# Side-chain replacements in a minibinder for methyltransferase G

The target is ribosomal RNA small subunit methyltransferase G from Alphaproteobacteria.

Target sequence: MYGADDLARDLDVSRETLDKLKVYAGLLAKWQKAKNLVANSTLDDMWRRHFLDSAQLAPLLKERFGDREVTLLDIGSGAGFPGLVLSAMGVATAHMVESNGRKCTFMNQVSRETGANATIHAQRIEEMDIFPVDIVTSRACARISQLLDWAAPFLNEDTEMWLLKGEIADEELTEAKACWKMNVDRFKSLSDPTGVILRLSSIKRL

Starting binder sequence: KESVELSREEMRALGRFDEFLAEKFLYFLDRYDESGGKDEFAKAMAELFGDLIDRFYERLQENGVFFNNFAAVR

Predicted starting complex, target first:
């Protein structure tokens, strides 16, 4: 089974960073008993299905943004994937958006115990005050067109969206391009051979 | 909906309360689990603290308290 040591090897993360992710994983397993933060079938393989799935963005963001810490807005954050993982790794200053109180308390506890630089906004994204961000991340089920509509108030000429998508990503992109102009870069997922990481840039509403 | 700006001290108070609720919720969940699902009092208390978390966040949302980094106020 894919584990913490495999992730550390595959992504070349420090022992300090891996220890933080181990704390996060322990909290996830504990909190899952009381609230379905992730699907139960994914908990036994959490290091691949959740932690690698999120952490694989770190080297991509380092290549794109260099050594500077990016500010990200994570939409539909749930158990904090991917934004809170990236923040715990020290890659990003994260704004997590989630309206469910128990999920917010979970993410706050993760942030407290890992030292992640994260703000958990316990609200609907439509109600948020607007502030500048470098990227928008999401692993939420919502289609790309919906994610774009939610992100729109936060997008400027330089803002990018980094999305974790599955098998129907191309269909979702075609749908979104009816109302949006954008550049699309695709990266293979390390965690899921059927998954894709999308970088959307130069985003503008038609 | 407008957000409410809170002082650092007010944010600390909310952070301590969130932490307290999380600690009690987990404490009674662990106690219930260790009993093999037989500790009815622990179950009732876990449900109570879970409900209190829900209500706490509902009140924050209703009153426009959205910017909080409870982890940073330790």
């Amino acid at each position: 089974m894919y584990g913490a040591d495999d992730l550390a090897r595959d992504l070349d993360v420090s022992r300090e960073t891996l220890d933080k992710l181990k704390v996060y994983a322990g909290l996830l397993a504990k909190w899952q008993k009381a609230k379905n933060l992730v699907a139960n079938s994914t908990l036994d393989d959490m290091w691949r299905r959740h932690f690698l799935d999120s952490a694989q963005l770190a080297p991509l963001l380092k290549e794109r943004f260099g050594d500077r810490e990016v500010t990200l807005l994570d939409i539909g954050s749930g158990a904090g994937f991917p934004g809170l993982v990236l923040s715990a790794m020290g890659v990003a200053t994260a704004h997590m958006v989630e309206s469910n109180g128990r999920k917010c308390t979970f993410m706050n506890q993760v942030s407290r115990e890992t030292g992640a630089n994260a703000t958990i906004h316990a609200q609907r994204i439509e109600e948020m005050d607007i502030f500048p961000v470098d990227i928008v991340t999401s692993r939420a089920c919502a289609r790309i067109s919906q994610l774009l509509d939610w992100a729109a108030p936060f997008l400027n000429e330089d803002t990018e969206m980094w999305l974790l998508k599955g098998e129907i990503a191309d269909e979702e992109l075609t749908e979104a391009k009816a109302c949006w102009k954008m550049n699309v870069d695709r990266f293979k997922s390390l965690s899921d051979p059927t998954g894709v990481i999308l970088r959307l840039s130069s985003i503008k509403r038609l | 909906k407008e957000s409410v700006e809170l002082s650092r001290e007010e944010m600390r108070a909310l952070g301590r309360f969130d932490e307290f609720l999380a600690e009690k919720f987990l404490y009674f969940l662990d106690r219930y689990d260790e009993s093999g699902g037989k500790d009815e009092f622990a179950k009732a208390m876990a449900e109570l603290f879970g409900d209190l978390i829900d209500r706490f966040y509902e009140r924050l949302q209703e009153n426009g308290v959205f910017f909080n980094n409870f982890a940073a106020v330790r």

All structures and outcomes here are predictions from a model, and none has been checked by experiment.

## The two helices and the C-terminal loop

What does Gly50Asp, in the binder's second helix, do to the starting design?

Predicted binding is greatly reduced. Gly50 has a backbone hydrogen bond to target Arg102, and although aspartate might seem a natural partner for arginine, the mutant cannot be placed reliably on the target, leaving the cause unclear. The starting sequence remains the working design.

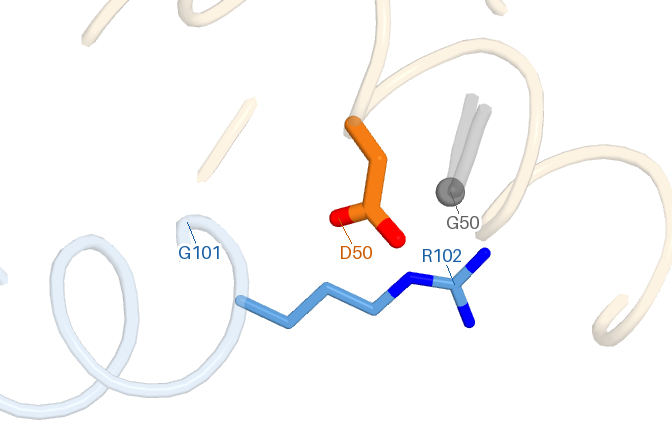
Gly50Asp is overlaid on the earlier design's pose near target Gly101 and Arg102, with the old residue gray, the new one orange and the target's residues blue. These views use one predicted model apiece and draw its polar contacts as dashes; only those that persist from model to model count as bonds in the text.

How does Glu19Tyr fare in the first helix?

Computed binding goes down sharply. Glu19 lies against target Arg112, whereas the mutant has no dependable docked arrangement. A bulky, neutral ring probably suits this arginine less well than an acid does.

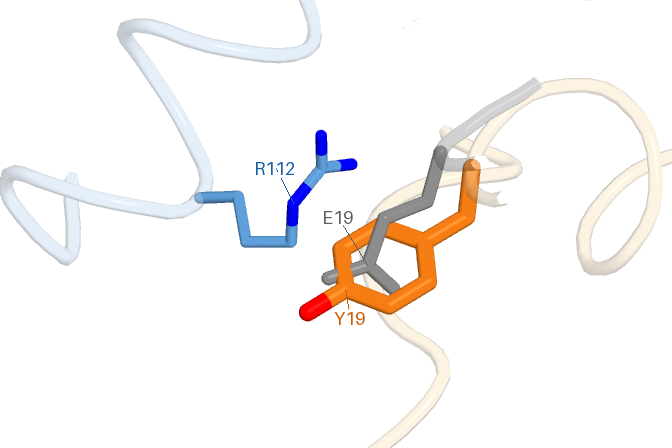
Glu19Tyr is shown with target Arg112.

What follows from Glu19Asp + Phe67Ser, in the first helix and the C-terminal loop?

Predicted binding is greatly improved, and this mutant becomes the working design. The shorter Asp19 stays against target Arg112 and adds a salt bridge to it. Where Phe67 only grazed target His121 and Asp129, Ser67 hydrogen-bonds to His121. Nearby, binder Phe66 gains a backbone hydrogen bond with target Ala122, and binder Asn68 bonds to target Asn108. A small polar residue may let the loop settle closer, but neither replacement can be credited alone.

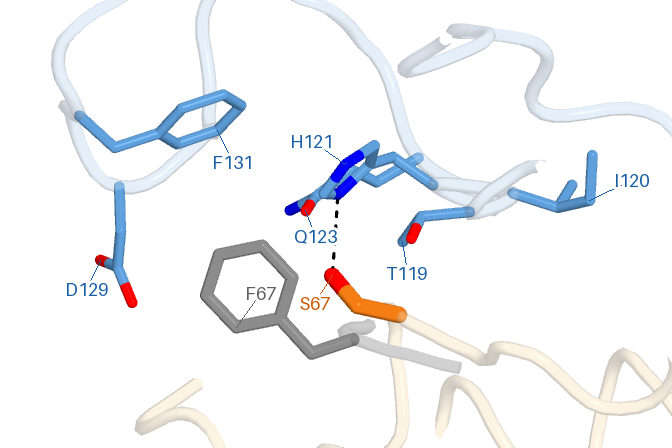
Phe67Ser is shown with target residues including His121, Gln123 and Asp129.

What is the effect of Tyr57His + Ala72Leu, in the second helix and the loop?

This mutant is expected to be a much weaker binder, and its position on the target is uncertain. Tyr57 rests on target Gly101, Cys104 and Ala122 and hydrogen-bonds to Asn108, while Ala72 hardly reaches target Asn117. Losing the tyrosine seems the likelier cause, though the pair leaves that open.

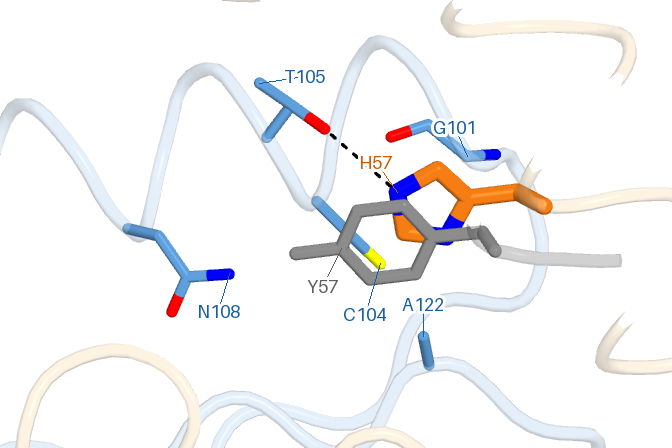
Tyr57His appears among target Gly101, Cys104, Thr105, Asn108 and Ala122.

How does the first helix respond to Gly15Asp + Leu26Ala?

Computed binding goes down. Asp15 turns a marginal contact with target Arg112 into a salt bridge and a backbone hydrogen bond, but binder Asp19 loses its own bridge, suggesting that the acids compete. Leu26 covers target Lys30 and Trp31, whereas alanine reaches only Lys30. Neither replacement is kept.

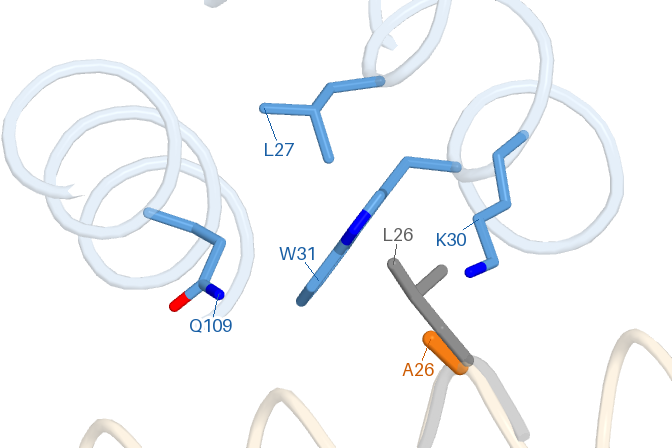
Leu26Ala is shown facing target Leu27, Lys30, Trp31 and Gln109.

What happens with Leu29Glu + Ala71Thr, in the first helix and the loop?

Predicted binding falls steeply, and no trustworthy complex emerges. In the working design, Leu29 touches target Ala34, and Ala71 fits against target Ser111 and Arg112. Either a charge at a nonpolar contact or a branched side chain in a small space could be responsible.

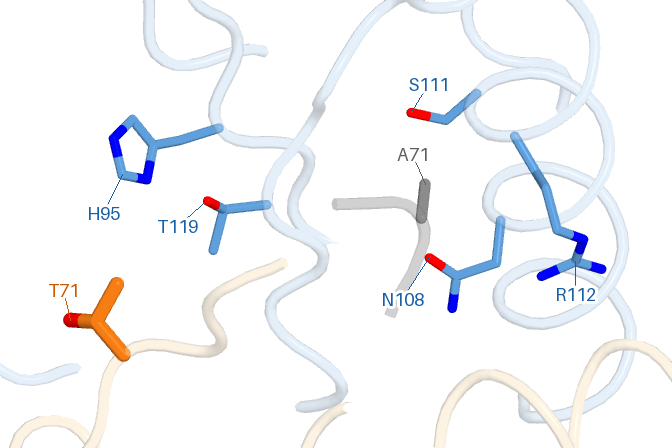
Ala71Thr is overlaid on the earlier design's pose near target Asn108, Ser111 and Arg112.

Where does Phe66Leu + Ser67Gln, at adjacent loop positions, leave the binder?

It is expected to be much weaker. Yet Leu66 retains the backbone bond with target Ala122 and the contact with Gln123, and Gln67 still hydrogen-bonds to target His121. The contacts do not explain this result.

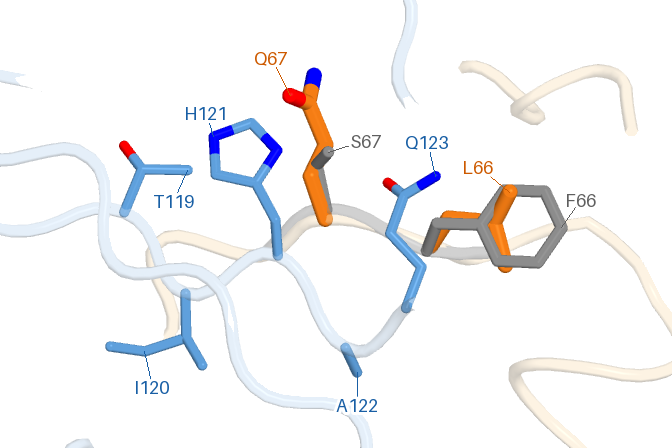
Phe66Leu + Ser67Gln is shown along target Thr119 through Gln123.

What comes of Tyr57Gln + Phe70Tyr, in the second helix and the loop?

Computed binding drops a long way. Gln57 keeps touching target Gly101 and bonds to Thr105, but gives up Cys104, Ala122 and Asn108. Tyr70 makes no lasting contact where Phe70 lay against target Asn108. Both replacements withdraw contacts from that asparagine, so either may contribute.

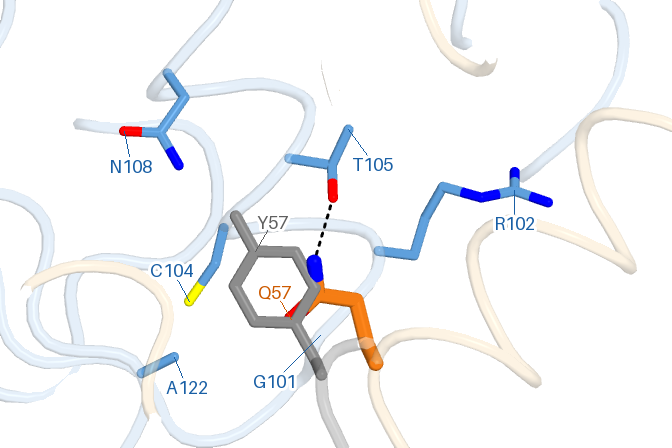
Tyr57Gln is shown with target residues including Gly101, Cys104, Thr105 and Asn108.

## The helical face around target Trp31 and Arg102

Does enlarging a first-helix ring through Phe25Trp change anything?

Predicted binding is greatly reduced. Tryptophan preserves the phenylalanine's contacts with target Trp31 and Ala34 and also reaches Arg102, while binder Asp33 stops resting against target Lys33. Crowding is possible, but the contacts offer no clear reason for so large a loss.

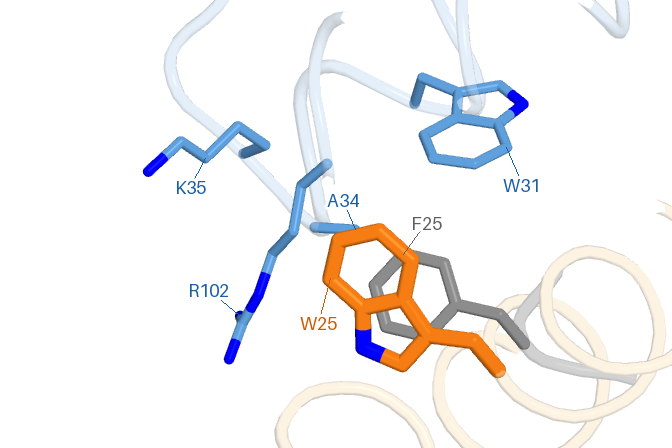
Phe25Trp appears beside target Trp31, Ala34, Lys35 and Arg102.

How does Gly50Leu fare in the second helix?

Computed binding goes up, and Leu50 joins Asp19 and Ser67 in the working design. Packing against target Arg102 takes the place of glycine's backbone hydrogen bond, and binder Ala22 now meets target Gln109. Leucine plausibly suits the hydrocarbon stem of the arginine, and it also favors a helix more than glycine or aspartate does.

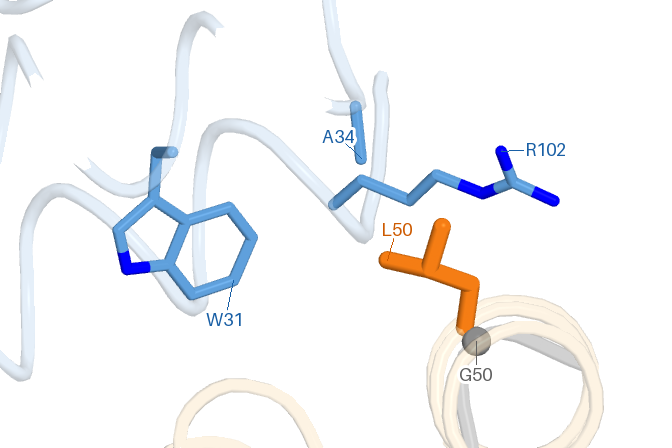
Gly50Leu is shown with target Trp31, Ala34 and Arg102.

One turn along that helix, what does Ile53Lys do?

The mutant is expected to bind far more weakly. Ile53 sits against target Gly101, Arg102 and Thr105, of which lysine keeps only Thr105. The binder shifts, and its Asp18 loses hold of target Thr105. A positive charge in a packed site next to arginine is probably unfavorable.

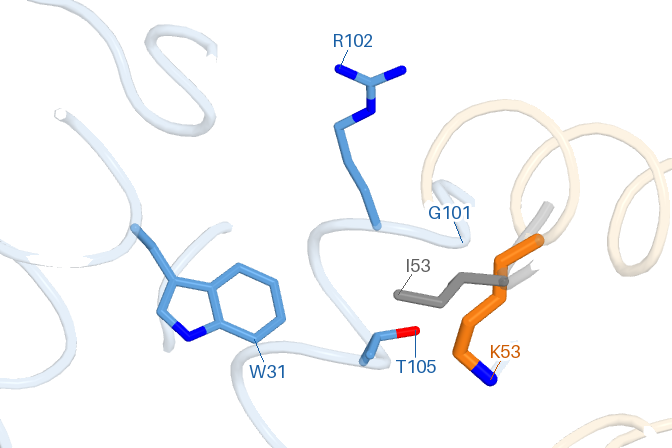
Ile53Lys appears among target Trp31, Gly101, Arg102 and Thr105.

What results from Tyr57Thr + Phe66Gln, which replaces rings in the second helix and the loop?

Predicted binding is sharply reduced. Of the tyrosine's target partners, Thr57 reaches only Gly101. Gln66 loses the backbone bond with target Ala122 and merely brushes Gln123. Each Tyr57 replacement so far accompanies a large loss, suggesting that its reach matters, although none isolates the position.

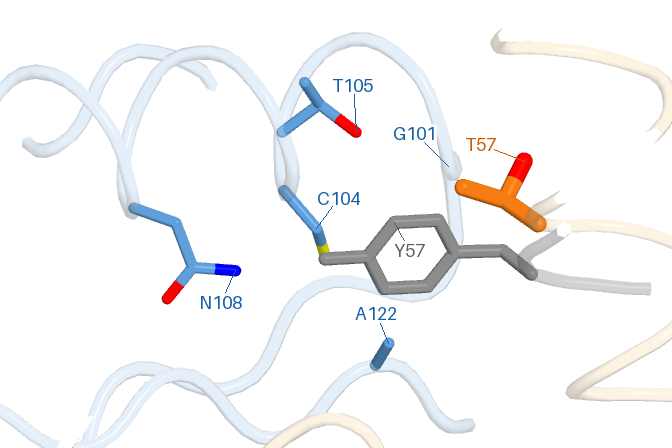
Tyr57Thr is shown with target Gly101, Cys104, Thr105, Asn108 and Ala122.

Back in the first helix, what is the effect of Leu26Lys?

Computed binding goes far down. Lysine leaves the leucine's place on target Lys30 and Trp31 and touches Leu27 instead, while binder Leu29 comes off target Ala34. Binder Asp30 and Asp33 gain salt bridges to target Lys30, but these apparently cannot replace the nonpolar packing.

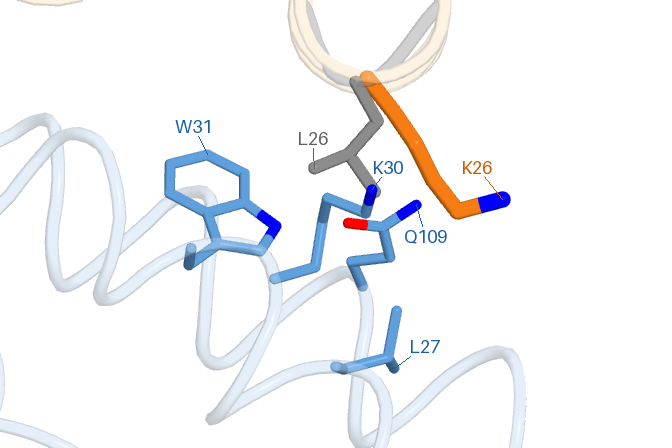
Leu26Lys is shown opposite target Leu27, Lys30, Trp31 and Gln109.

How does the second helix respond to Leu50Pro?

A much weaker binder is predicted. Like leucine, proline lies against target Arg102, and it even has a backbone hydrogen bond there. Farther away, however, binder Ser3 loses its bond to target Asp129, and binder Asp18 its salt bridge to target Arg112. Proline may distort the helix and so disturb the wider fit.

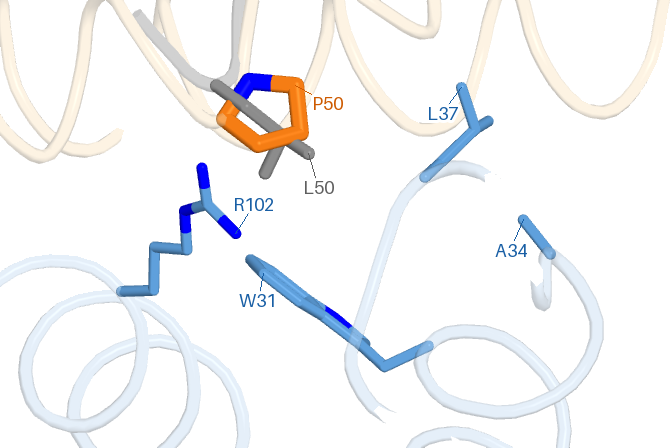
Leu50Pro appears with target Trp31, Ala34, Leu37 and Arg102.

What does Leu26Ala do by itself in the first helix?

Predicted binding is greatly reduced. Alanine loses target Trp31 and scarcely meets Lys30, which, together with the lysine result, suggests a need for nonpolar bulk here. The loss is milder with Gly15Asp + Leu26Ala, but that mutant comes from a different working design, so compensation by Asp15 is not established.

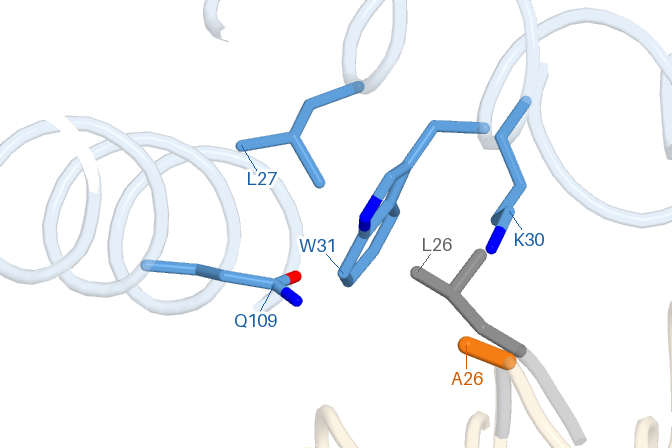
Leu26Ala is shown near target Leu27, Lys30, Trp31 and Gln109.

## Contacts at target Ile120 and Ala34

Does Asn68Val, in the loop, alter the prediction?

Predicted binding is essentially unchanged, and the working design keeps asparagine. Valine gives up the hydrogen bond to target Asn108 but preserves the backbone pairing with target Ile120, while binder Asn69 gains a bond to target Asn117. The side-chain bond at position 68 thus seems dispensable or readily offset.

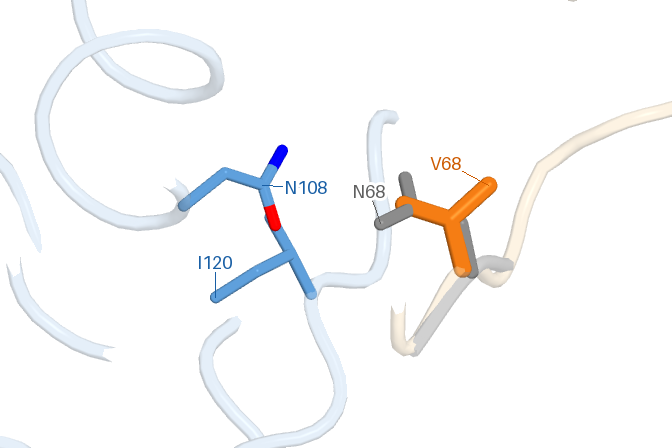
Asn68Val is shown with target Asn108 and Ile120.

What happens when Leu29Arg is made in the first helix?

Computed binding falls heavily, so leucine stays. Arginine lies against target Lys33 instead of Ala34, and binder Ser3 loses its bond to target Asp129. The small nonpolar patch probably prefers a hydrophobic partner, a reading that also fits the mutant containing Leu29Glu.

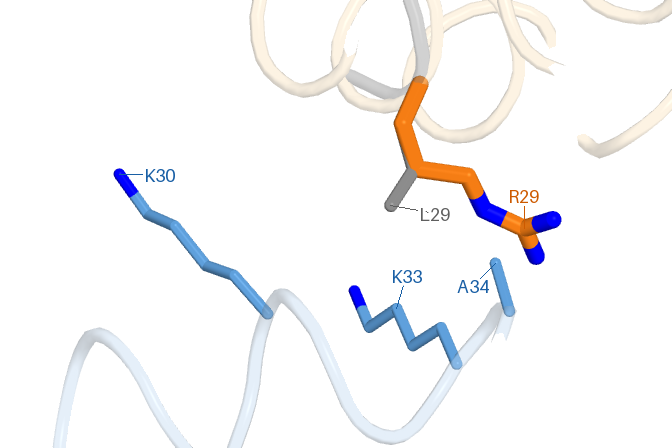
Leu29Arg appears beside target Lys30, Lys33 and Ala34.

## The whole interface

The best design of the series carries Glu19Asp + Gly50Leu + Phe67Ser and is expected to be a much stronger binder than the start, with a confidently modelled interface.

Final binder sequence: KESVELSREEMRALGRFDDFLAEKFLYFLDRYDESGGKDEFAKAMAELFLDLIDRFYERLQENGVFSNNFAAVR

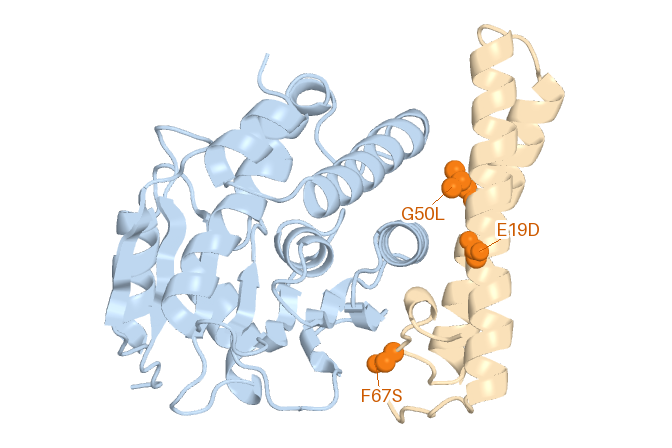
The final complex is shown with the target pale blue, the binder pale orange and the side chains that differ from the start as orange spheres.

On the binder's first helix, the predictions favor acids at positions 18 and 19 facing target Arg112, followed by a hydrophobic strip of Phe25, Leu26 and Leu29 over target Lys30, Trp31 and Ala34. Binder Asp33 borders that strip with a salt bridge to target Lys33.

On the second helix, they favor meeting both parts of target Arg102, with nonpolar Leu50 and Ile53 for packing and acidic Asp51 and Asp54 for its charge. Binder Tyr57 spans target Gly101, Cys104, Asn108 and Ala122, while binder Gln61 bonds to the target backbone at Ser99 and Ala122.

In the loop, the favored arrangement pairs the backbone at positions 66 and 68 with target Ala122 and Ile120, and offers a small polar Ser67 to target His121. Binder Phe66, Phe70 and Ala71 are best retained, although the evidence for them, as for Ser67 and Tyr57, comes from paired replacements. Position 68 tolerates valine.

The predictions argue against positive charges at binder positions 26, 29 and 53, alanine at 26, tyrosine at 19, tryptophan at 25, and aspartate or proline at 50. Across these mutants, an added salt bridge generally does not restore the computed binding lost along with well-fitted nonpolar packing.